Scientist: The target is the sporulation protein YqfC from Eubacteriales: MEIPEDTFPGCAYLQLFGNRQMKLENYSRIIDYDEKKLLLQCKTCQIELFGHDLLIREYSGTRLTVAGCIEQITFL

The starting binder is an antibody Fv: VH: QVQLQESGPELVKPGASVKISCKASGYTFTDYAMSWVKQSNGKSLEWIGIIFPKDGVANYNQKFKGKATLTVDQASSTAYMQLNSLTSEDSAVYYCVRVASSDYPFDYWGQGTTLTVSS VL: DIVLTQSPSSIYASLGERVTLTCKASQDIRNWLNWFQQKPGKSPKTLIYRASTLADGVPSRFSGGGSGQDYSLTISSLEFEDIGIYYCLQDYTSRYTFGGGTRLEIK

Folding the sequences together gives this model.
Amino acid sequence: MEIPEDTFPGCAYLQLFGNRQMKLENYSRIIDYDEKKLLLQCKTCQIELFGHDLLIREYSGTRLTVAGCIEQITFL
Amino acid sequence: QVQLQESGPELVKPGASVKISCKASGYTFTDYAMSWVKQSNGKSLEWIGIIFPKDGVANYNQKFKGKATLTVDQASSTAYMQLNSLTSEDSAVYYCVRVASSDYPFDYWGQGTTLTVSS
Amino acid sequence: DIVLTQSPSSIYASLGERVTLTCKASQDIRNWLNWFQQKPGKSPKTLIYRASTLADGVPSRFSGGGSGQDYSLTISSLEFEDIGIYYCLQDYTSRYTFGGGTRLEIK
Repeated sequence: MEIPEDTFPGCAYLQLFGNRQMKLENYSRIIDYDEKKLLLQCKTCQIELFGHDLLIREYSGTRLTVAGCIEQITFL
Repeated sequence: QVQLQESGPELVKPGASVKISCKASGYTFTDYAMSWVKQSNGKSLEWIGIIFPKDGVANYNQKFKGKATLTVDQASSTAYMQLNSLTSEDSAVYYCVRVASSDYPFDYWGQGTTLTVSS
Repeated sequence: DIVLTQSPSSIYASLGERVTLTCKASQDIRNWLNWFQQKPGKSPKTLIYRASTLADGVPSRFSGGGSGQDYSLTISSLEFEDIGIYYCLQDYTSRYTFGGGTRLEIK
């Protein structure tokens, strides 16, 4: 069951498929990105991913899909 | 109709810099990433890097770090690639390429910009 | 980096002939393989993505197949307009790599 988008106005929604894929909605912007890291600005925090073979597969509006091997997720 | 229009051919001296432009039309520029590809000797293709126009963030093939710099101007829907410290090995055709979402990395290609570095 | 090896490097074939090109990856790329056609004097054009899905506007005589490390592009009946260089590309990783290309000529 997914949390409806309007439950928390403006909050980022993260959906993880193991450590191999993250789908994100309602992010504000990408701050930094390469195959080892992704830093995202969201309304109330930043999200920092570390890993290897990171690849943005979807980039549209406020939606983002990241694939690869995710080793660490930090909320800053 | 999606179209990527690159700037015209360049003839430059070694050691100079060049900035190639790629004007996008027919779609929302900030909704798609843009890649650049080098074609050497009329055959060999190499990916240079990708830029995300909404954010201005670029990621580069390590071979091209320090050689290429990718930027965008959202207002004019134009992507740019600057190549520095040119040598004869930089002589090639350079393409800008739109990156589709999800499963389709390179759906529309520019017409190519021929760069000739003459010594 | 993932190495893509295309074979053969050149094909000389007759009109109407069935032509198959191959692309072998140095590791499993889970069908994240794309095929491009570059006609003489033109920029590349996407033919196939996700190993087997035909791009819009591409004639049905083109098909893609394979999985794991071994992929192929087939032209069921060769036409004059198919002359050019064919490339595979993997987007399994963010460090995209191309195969070396297969040149297709009509004899």

Where do they meet?

Colleague: Mostly along target strands, across Ser28 to Glu35 and Asp53 to Ser60. Target residues have no prefix, H: and L: mark the binder's heavy and light chains, and numbering is sequential along each chain. In CDR-H2, H:Phe52 rests against Ile30, Tyr33, Ile56 and Tyr59, while the light chain meets Leu55 and Arg57. All structures and outcomes here are computed, reflecting predicted interface quality with no experiment behind them.

Scientist: What does H:Ala33Asn do in CDR-H1?

Colleague: Computed binding goes down sharply. The alanine only grazes Tyr59, and with asparagine the complex cannot be placed reliably. A polar amide may be a poor neighbour for that ring. The starting design remains the running best.

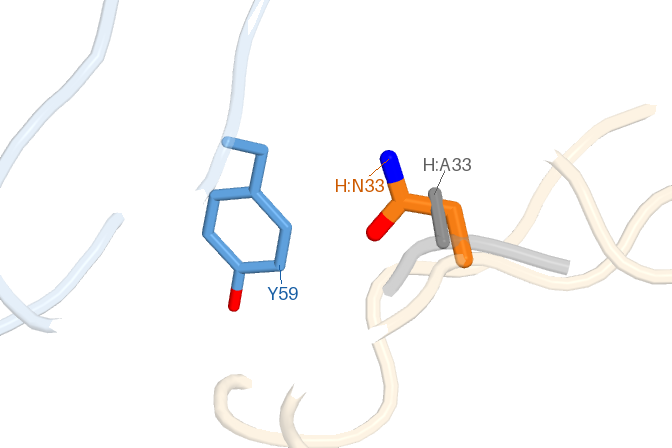
H:Ala33Asn beside Tyr59, with the old side chain gray, the new one orange and the target blue. The close-ups each come from a single predicted structure, whose polar contacts are dashed; some don't hold up in repeat predictions, and the text doesn't count them.

Scientist: What about H:Asp31Leu with H:Val57Lys?

Colleague: The pair is predicted to be severely damaging and is dropped. H:Asp31 skims Tyr59, Ser60 and Gly61, while H:Val57 sits against Ile30, Ile31 and Asp32. No dependable arrangement emerges afterwards. Lysine may put a charge where the isoleucines suit a nonpolar group, but either edit could be responsible.

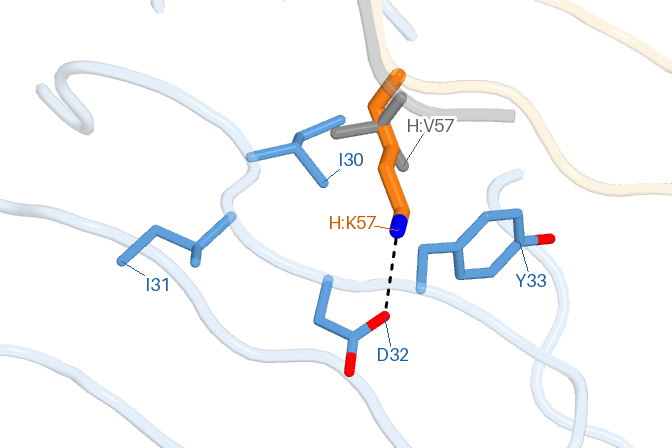
H:Val57Lys with target Ile30, Ile31, Asp32 and Tyr33.

Scientist: And H:Tyr104Leu in CDR-H3?

Colleague: Computed binding goes up, making this the running best. Neither side chain holds a lasting contact with the target. Elsewhere, H:Ser101 gains a backbone-to-backbone hydrogen bond with Tyr59, and L:Arg95 loses its salt bridge to Glu35. The smaller residue perhaps lets the loop settle against the target strand.

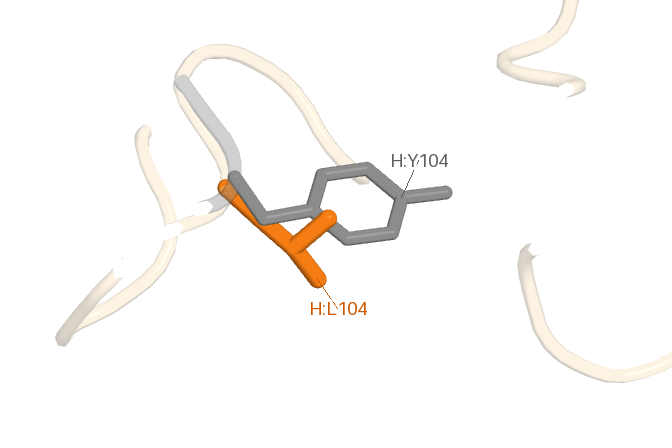
H:Tyr104Leu, with no target residue near enough to draw.

Scientist: How does that design fare with H:Asp31Glu, H:Leu104Met and L:Tyr96Pro?

Colleague: The combination is predicted to be beneficial, and all three carry forward. Unlike leucine, H:Met104 lies against Ile56, Arg57, Glu58 and Tyr59. H:Glu31 still only skims Tyr59 and Ser60, and L:Pro96 gives up the tyrosine's faint contact with Leu55. Methionine's flexible reach is a plausible cause, though this design does not separate the edits.

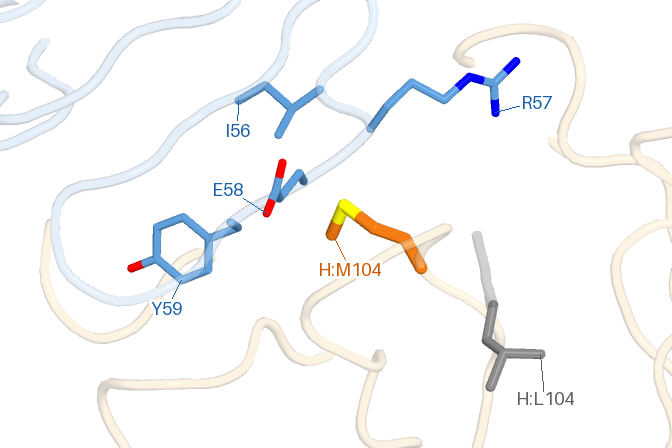
H:Leu104Met with target Ile56, Arg57, Glu58 and Tyr59.

Scientist: What happens with L:Thr93Ile in CDR-L3?

Colleague: It is predicted to be neutral, so threonine stays. Threonine brushes Leu55, whereas isoleucine leans on Asp53 and Gly68. Meanwhile H:Lys54 loses a hydrogen bond to the Ser28 backbone, and L:Ser94 loses its packing against Leu55. The gains and losses may cancel.

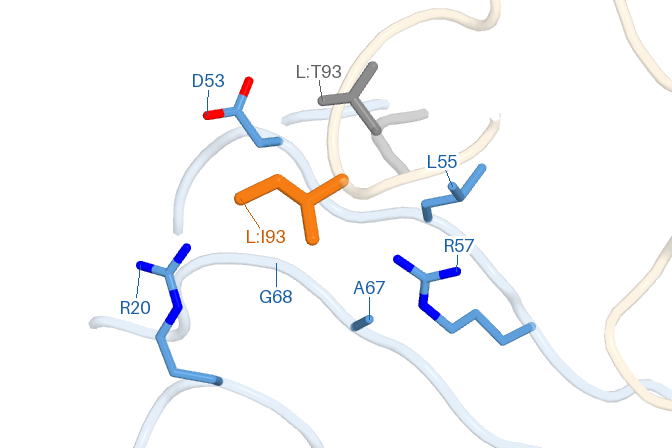
L:Thr93Ile near Asp53, Leu55 and Gly68, with the old binder laid onto the new pose.

Scientist: Suppose the edits are H:Ala58Gly and L:Thr93Gln?

Colleague: Computed binding goes down, and neither is kept. Glutamine replaces the light touch on Leu55 with a hydrogen bond to Arg20 and packing against Asp53, while H:Gly58 grazes Tyr33 as alanine does. These contacts do not explain the decline. Glycine might loosen CDR-H2.

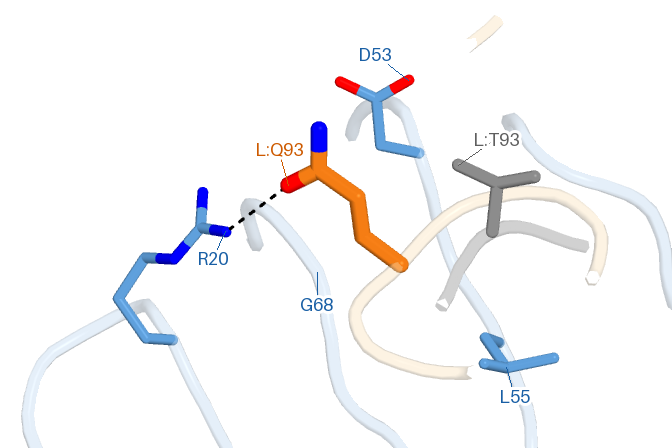
L:Thr93Gln with target Arg20, Asp53, Leu55 and Gly68.

Scientist: What does H:Asp55Ile do in CDR-H2?

Colleague: It is predicted to be strongly deleterious, so aspartate stays. H:Asp55 nestles against Arg29 and Ile30 and hydrogen-bonds to Tyr59 and the Ile30 backbone. With isoleucine, no trustworthy complex is modelled. Its side chain cannot form those bonds, which probably help anchor the loop.

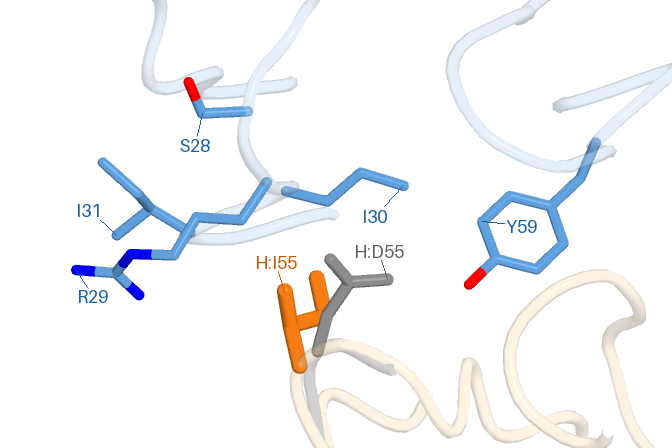
H:Asp55Ile with target Ser28, Arg29, Ile30, Ile31 and Tyr59.

Scientist: How about H:Met104Gln together with L:Arg95Ser?

Colleague: That design is predicted to be damaging and is set aside. Glutamine lacks methionine's contacts from Ile56 to Tyr59, and the main-chain hydrogen bonds from H:Ser101 to Tyr59 and H:Asp103 to Arg57 disappear. Neither L:Arg95 nor L:Ser95 engages the target consistently, so the heavy-chain edit is the likelier cause, though it is not isolated.

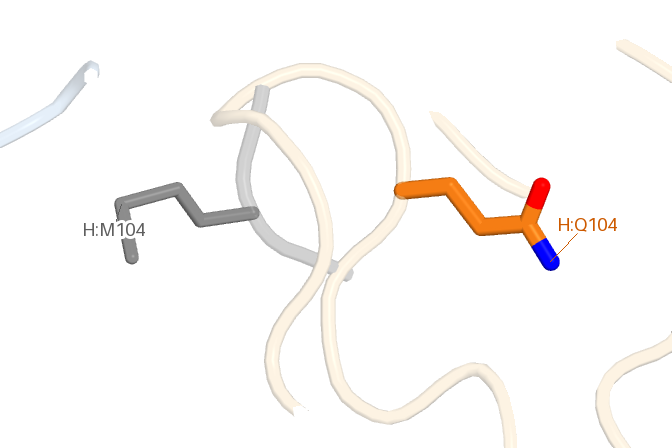
H:Met104Gln, with the old binder laid onto the new pose and no target residue close enough to draw.

Scientist: And H:Met104Val alone?

Colleague: Computed binding goes down, so the running best keeps methionine. Valine loses the same packing, and the same backbone bonds go with it. Being nonpolar is apparently not enough: valine may be too short, and glutamine too polar.

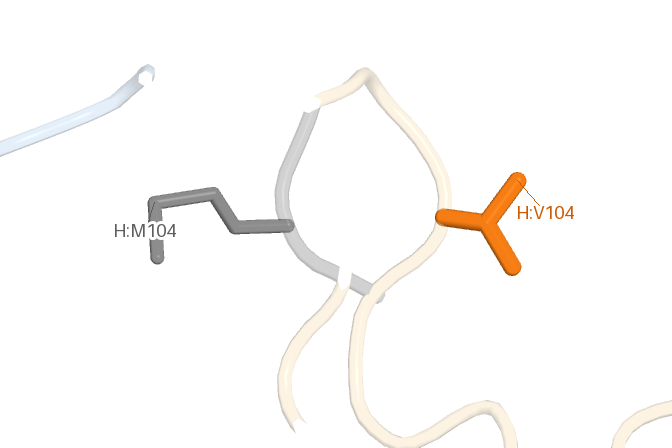
H:Met104Val, with the old binder overlaid on the new pose and no target residue within drawing range.

Scientist: What comes of H:Ala33Pro with H:Gly56Glu?

Colleague: They are predicted to be advantageous and join the running best. Proline presses against Tyr59, which alanine merely grazes, while H:Glu56, like the glycine, has no persistent target contact. The bond from H:Lys54 to the Ser28 backbone and the packing of H:Met104 against Glu58 are lost. A compact nonpolar ring may suit Tyr59 in a way asparagine does not, but the glutamate could also contribute.

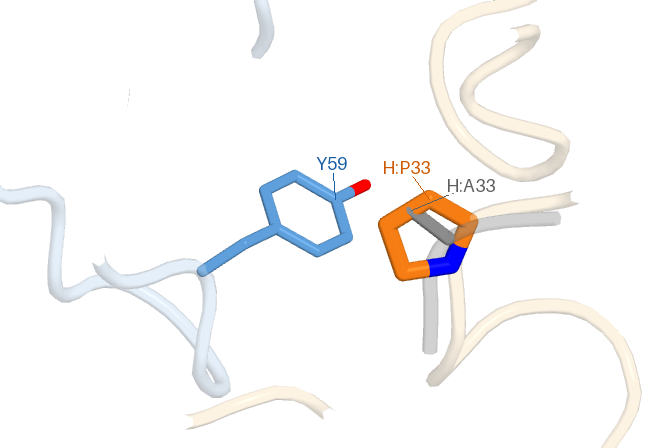
H:Ala33Pro beside target Tyr59.

Scientist: What about H:Ser101Arg in CDR-H3?

Colleague: Computed binding goes up, and arginine carries forward. It keeps serine's main-chain hydrogen bond with Tyr59 and adds packing against that residue. The long side chain probably helps by covering more of the tyrosine, since no salt bridge appears.

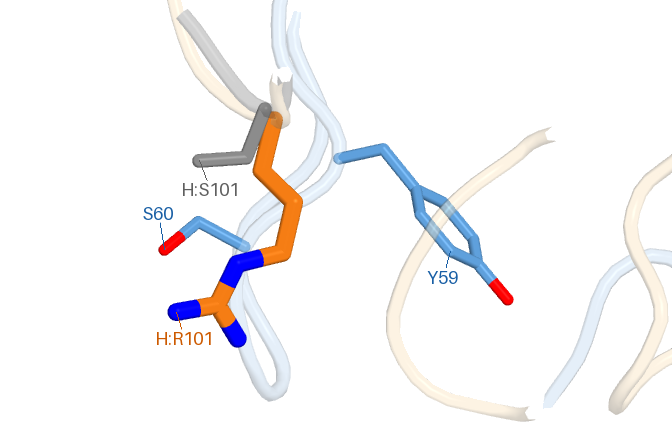
H:Ser101Arg with target Tyr59 and Ser60.

Scientist: What if H:Pro33Ala and H:Arg101Ser are combined?

Colleague: Computed binding goes down steeply, and the running best stands. Both positions slip from packing against Tyr59 to marginal contact, and H:Ser101 lacks the backbone bond here. H:Lys54 gains hydrogen bonds to Tyr59 and Gly61, apparently without compensating. This suggests that a close fit around Tyr59 matters.

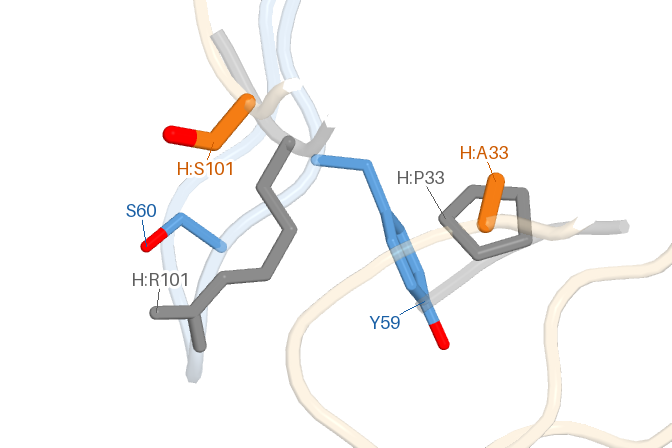
H:Arg101Ser and H:Pro33Ala with target Tyr59 and Ser60.

Scientist: How do H:Arg101Leu and H:Ser102Asn fare?

Colleague: Together they are predicted to be highly deleterious, and both are discarded. Leucine only skims Ile56 through Tyr59, without arginine's packing or backbone bond. H:Asn102 meets Glu58 more fully than serine does, H:Lys54 bonds to the Gly61 backbone, and L:Ser94 settles against Leu55. However, H:Asp103 loses its backbone bond with Arg57, and H:Met104 its packing against Ile56 and Arg57. The added contacts seem a poor trade for pairing CDR-H3 with the strand.

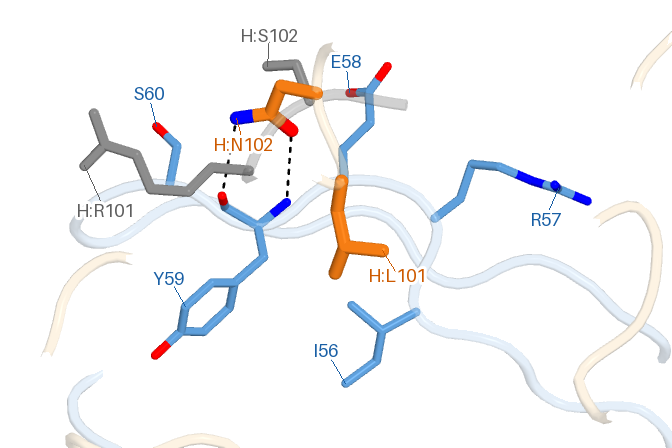
H:Arg101Leu and H:Ser102Asn with target Ile56 through Ser60.

Scientist: And a design with H:Ala58Gln, L:Trp32Phe and L:Tyr92Phe?

Colleague: It is predicted to be damaging, so none is retained. Each position keeps its contact: H:Gln58 brushes Tyr33, L:Phe32 in CDR-L1 lies against Arg57, and the L:Phe92 backbone hydrogen-bonds to Arg57. Elsewhere, H:Val57 loses its packing against Ile31. That loss, or a smaller ring than tryptophan's beside Arg57, might account for the result.

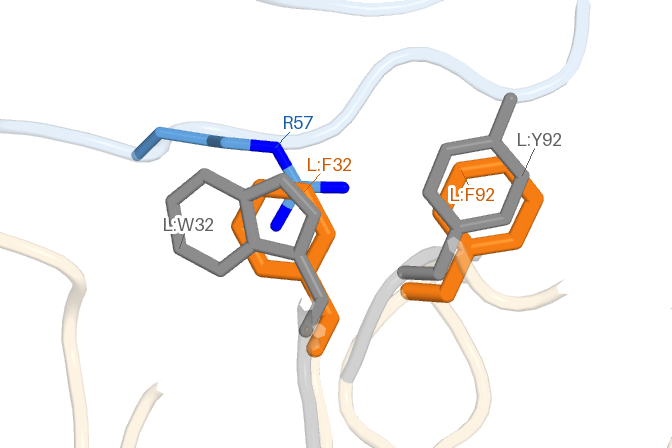
L:Tyr92Phe and L:Trp32Phe with target Arg57.

Scientist: What does L:Tyr92Ala do in CDR-L3?

Colleague: It is predicted to be tolerated, with computed binding about level, and the running best is unchanged. The hydrogen bond to Arg57 uses the binder's backbone and survives, which probably explains why the ring is dispensable. L:Arg30 comes near the like-charged Arg57 without an evident net cost.

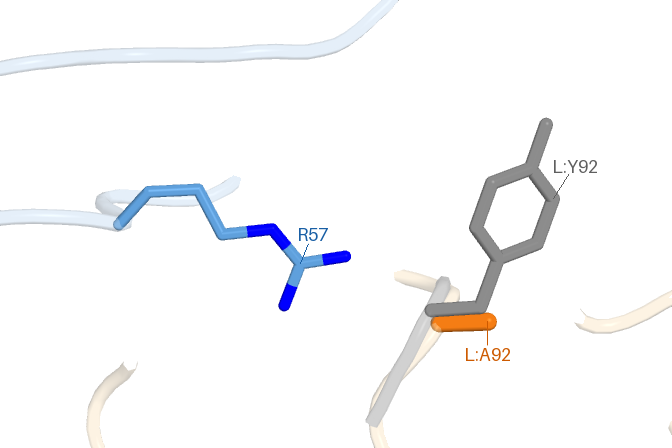
L:Tyr92Ala beside target Arg57.

Scientist: Which design is best overall?

Colleague: The one carrying H:Asp31Glu, H:Ala33Pro, H:Gly56Glu, H:Ser101Arg, H:Tyr104Met and L:Tyr96Pro: VH: QVQLQESGPELVKPGASVKISCKASGYTFTEYPMSWVKQSNGKSLEWIGIIFPKDEVANYNQKFKGKATLTVDQASSTAYMQLNSLTSEDSAVYYCVRVARSDMPFDYWGQGTTLTVSS VL: DIVLTQSPSSIYASLGERVTLTCKASQDIRNWLNWFQQKPGKSPKTLIYRASTLADGVPSRFSGGGSGQDYSLTISSLEFEDIGIYYCLQDYTSRPTFGGGTRLEIK

Its computed binding is far above that of the start, and its interface is modelled with confidence.

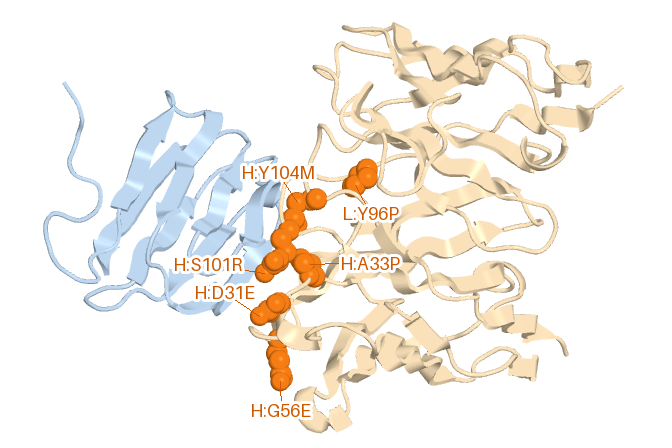
The whole final complex, with the target pale blue, the binder pale orange and side chains that differ from the start as orange spheres.

Scientist: So what does this target want from a binder?

Colleague: The predictions favor a CDR-H3 that pairs its backbone with Arg57 and Tyr59, supported by the long H:Arg101 and the flexible, nonpolar H:Met104. They favor surrounding Tyr59 with the compact H:Pro33, the aromatic H:Phe52 and the hydrogen-bonding H:Asp55. The nonpolar H:Val57 covers Ile30 to Tyr33, and the broad ring of L:Trp32 flanks Arg57. The evidence for H:Pro33, H:Val57 and L:Trp32 comes from combined edits, and that for H:Phe52 from contacts alone. L:Tyr92 tolerates alanine, and L:Thr93 tolerates isoleucine.

The predictions argue against H:Asn33, against replacing H:Asp55 with a nonpolar group, against short or polar substitutes for H:Met104, and against gaining peripheral contacts at the expense of the CDR-H3 backbone bonds.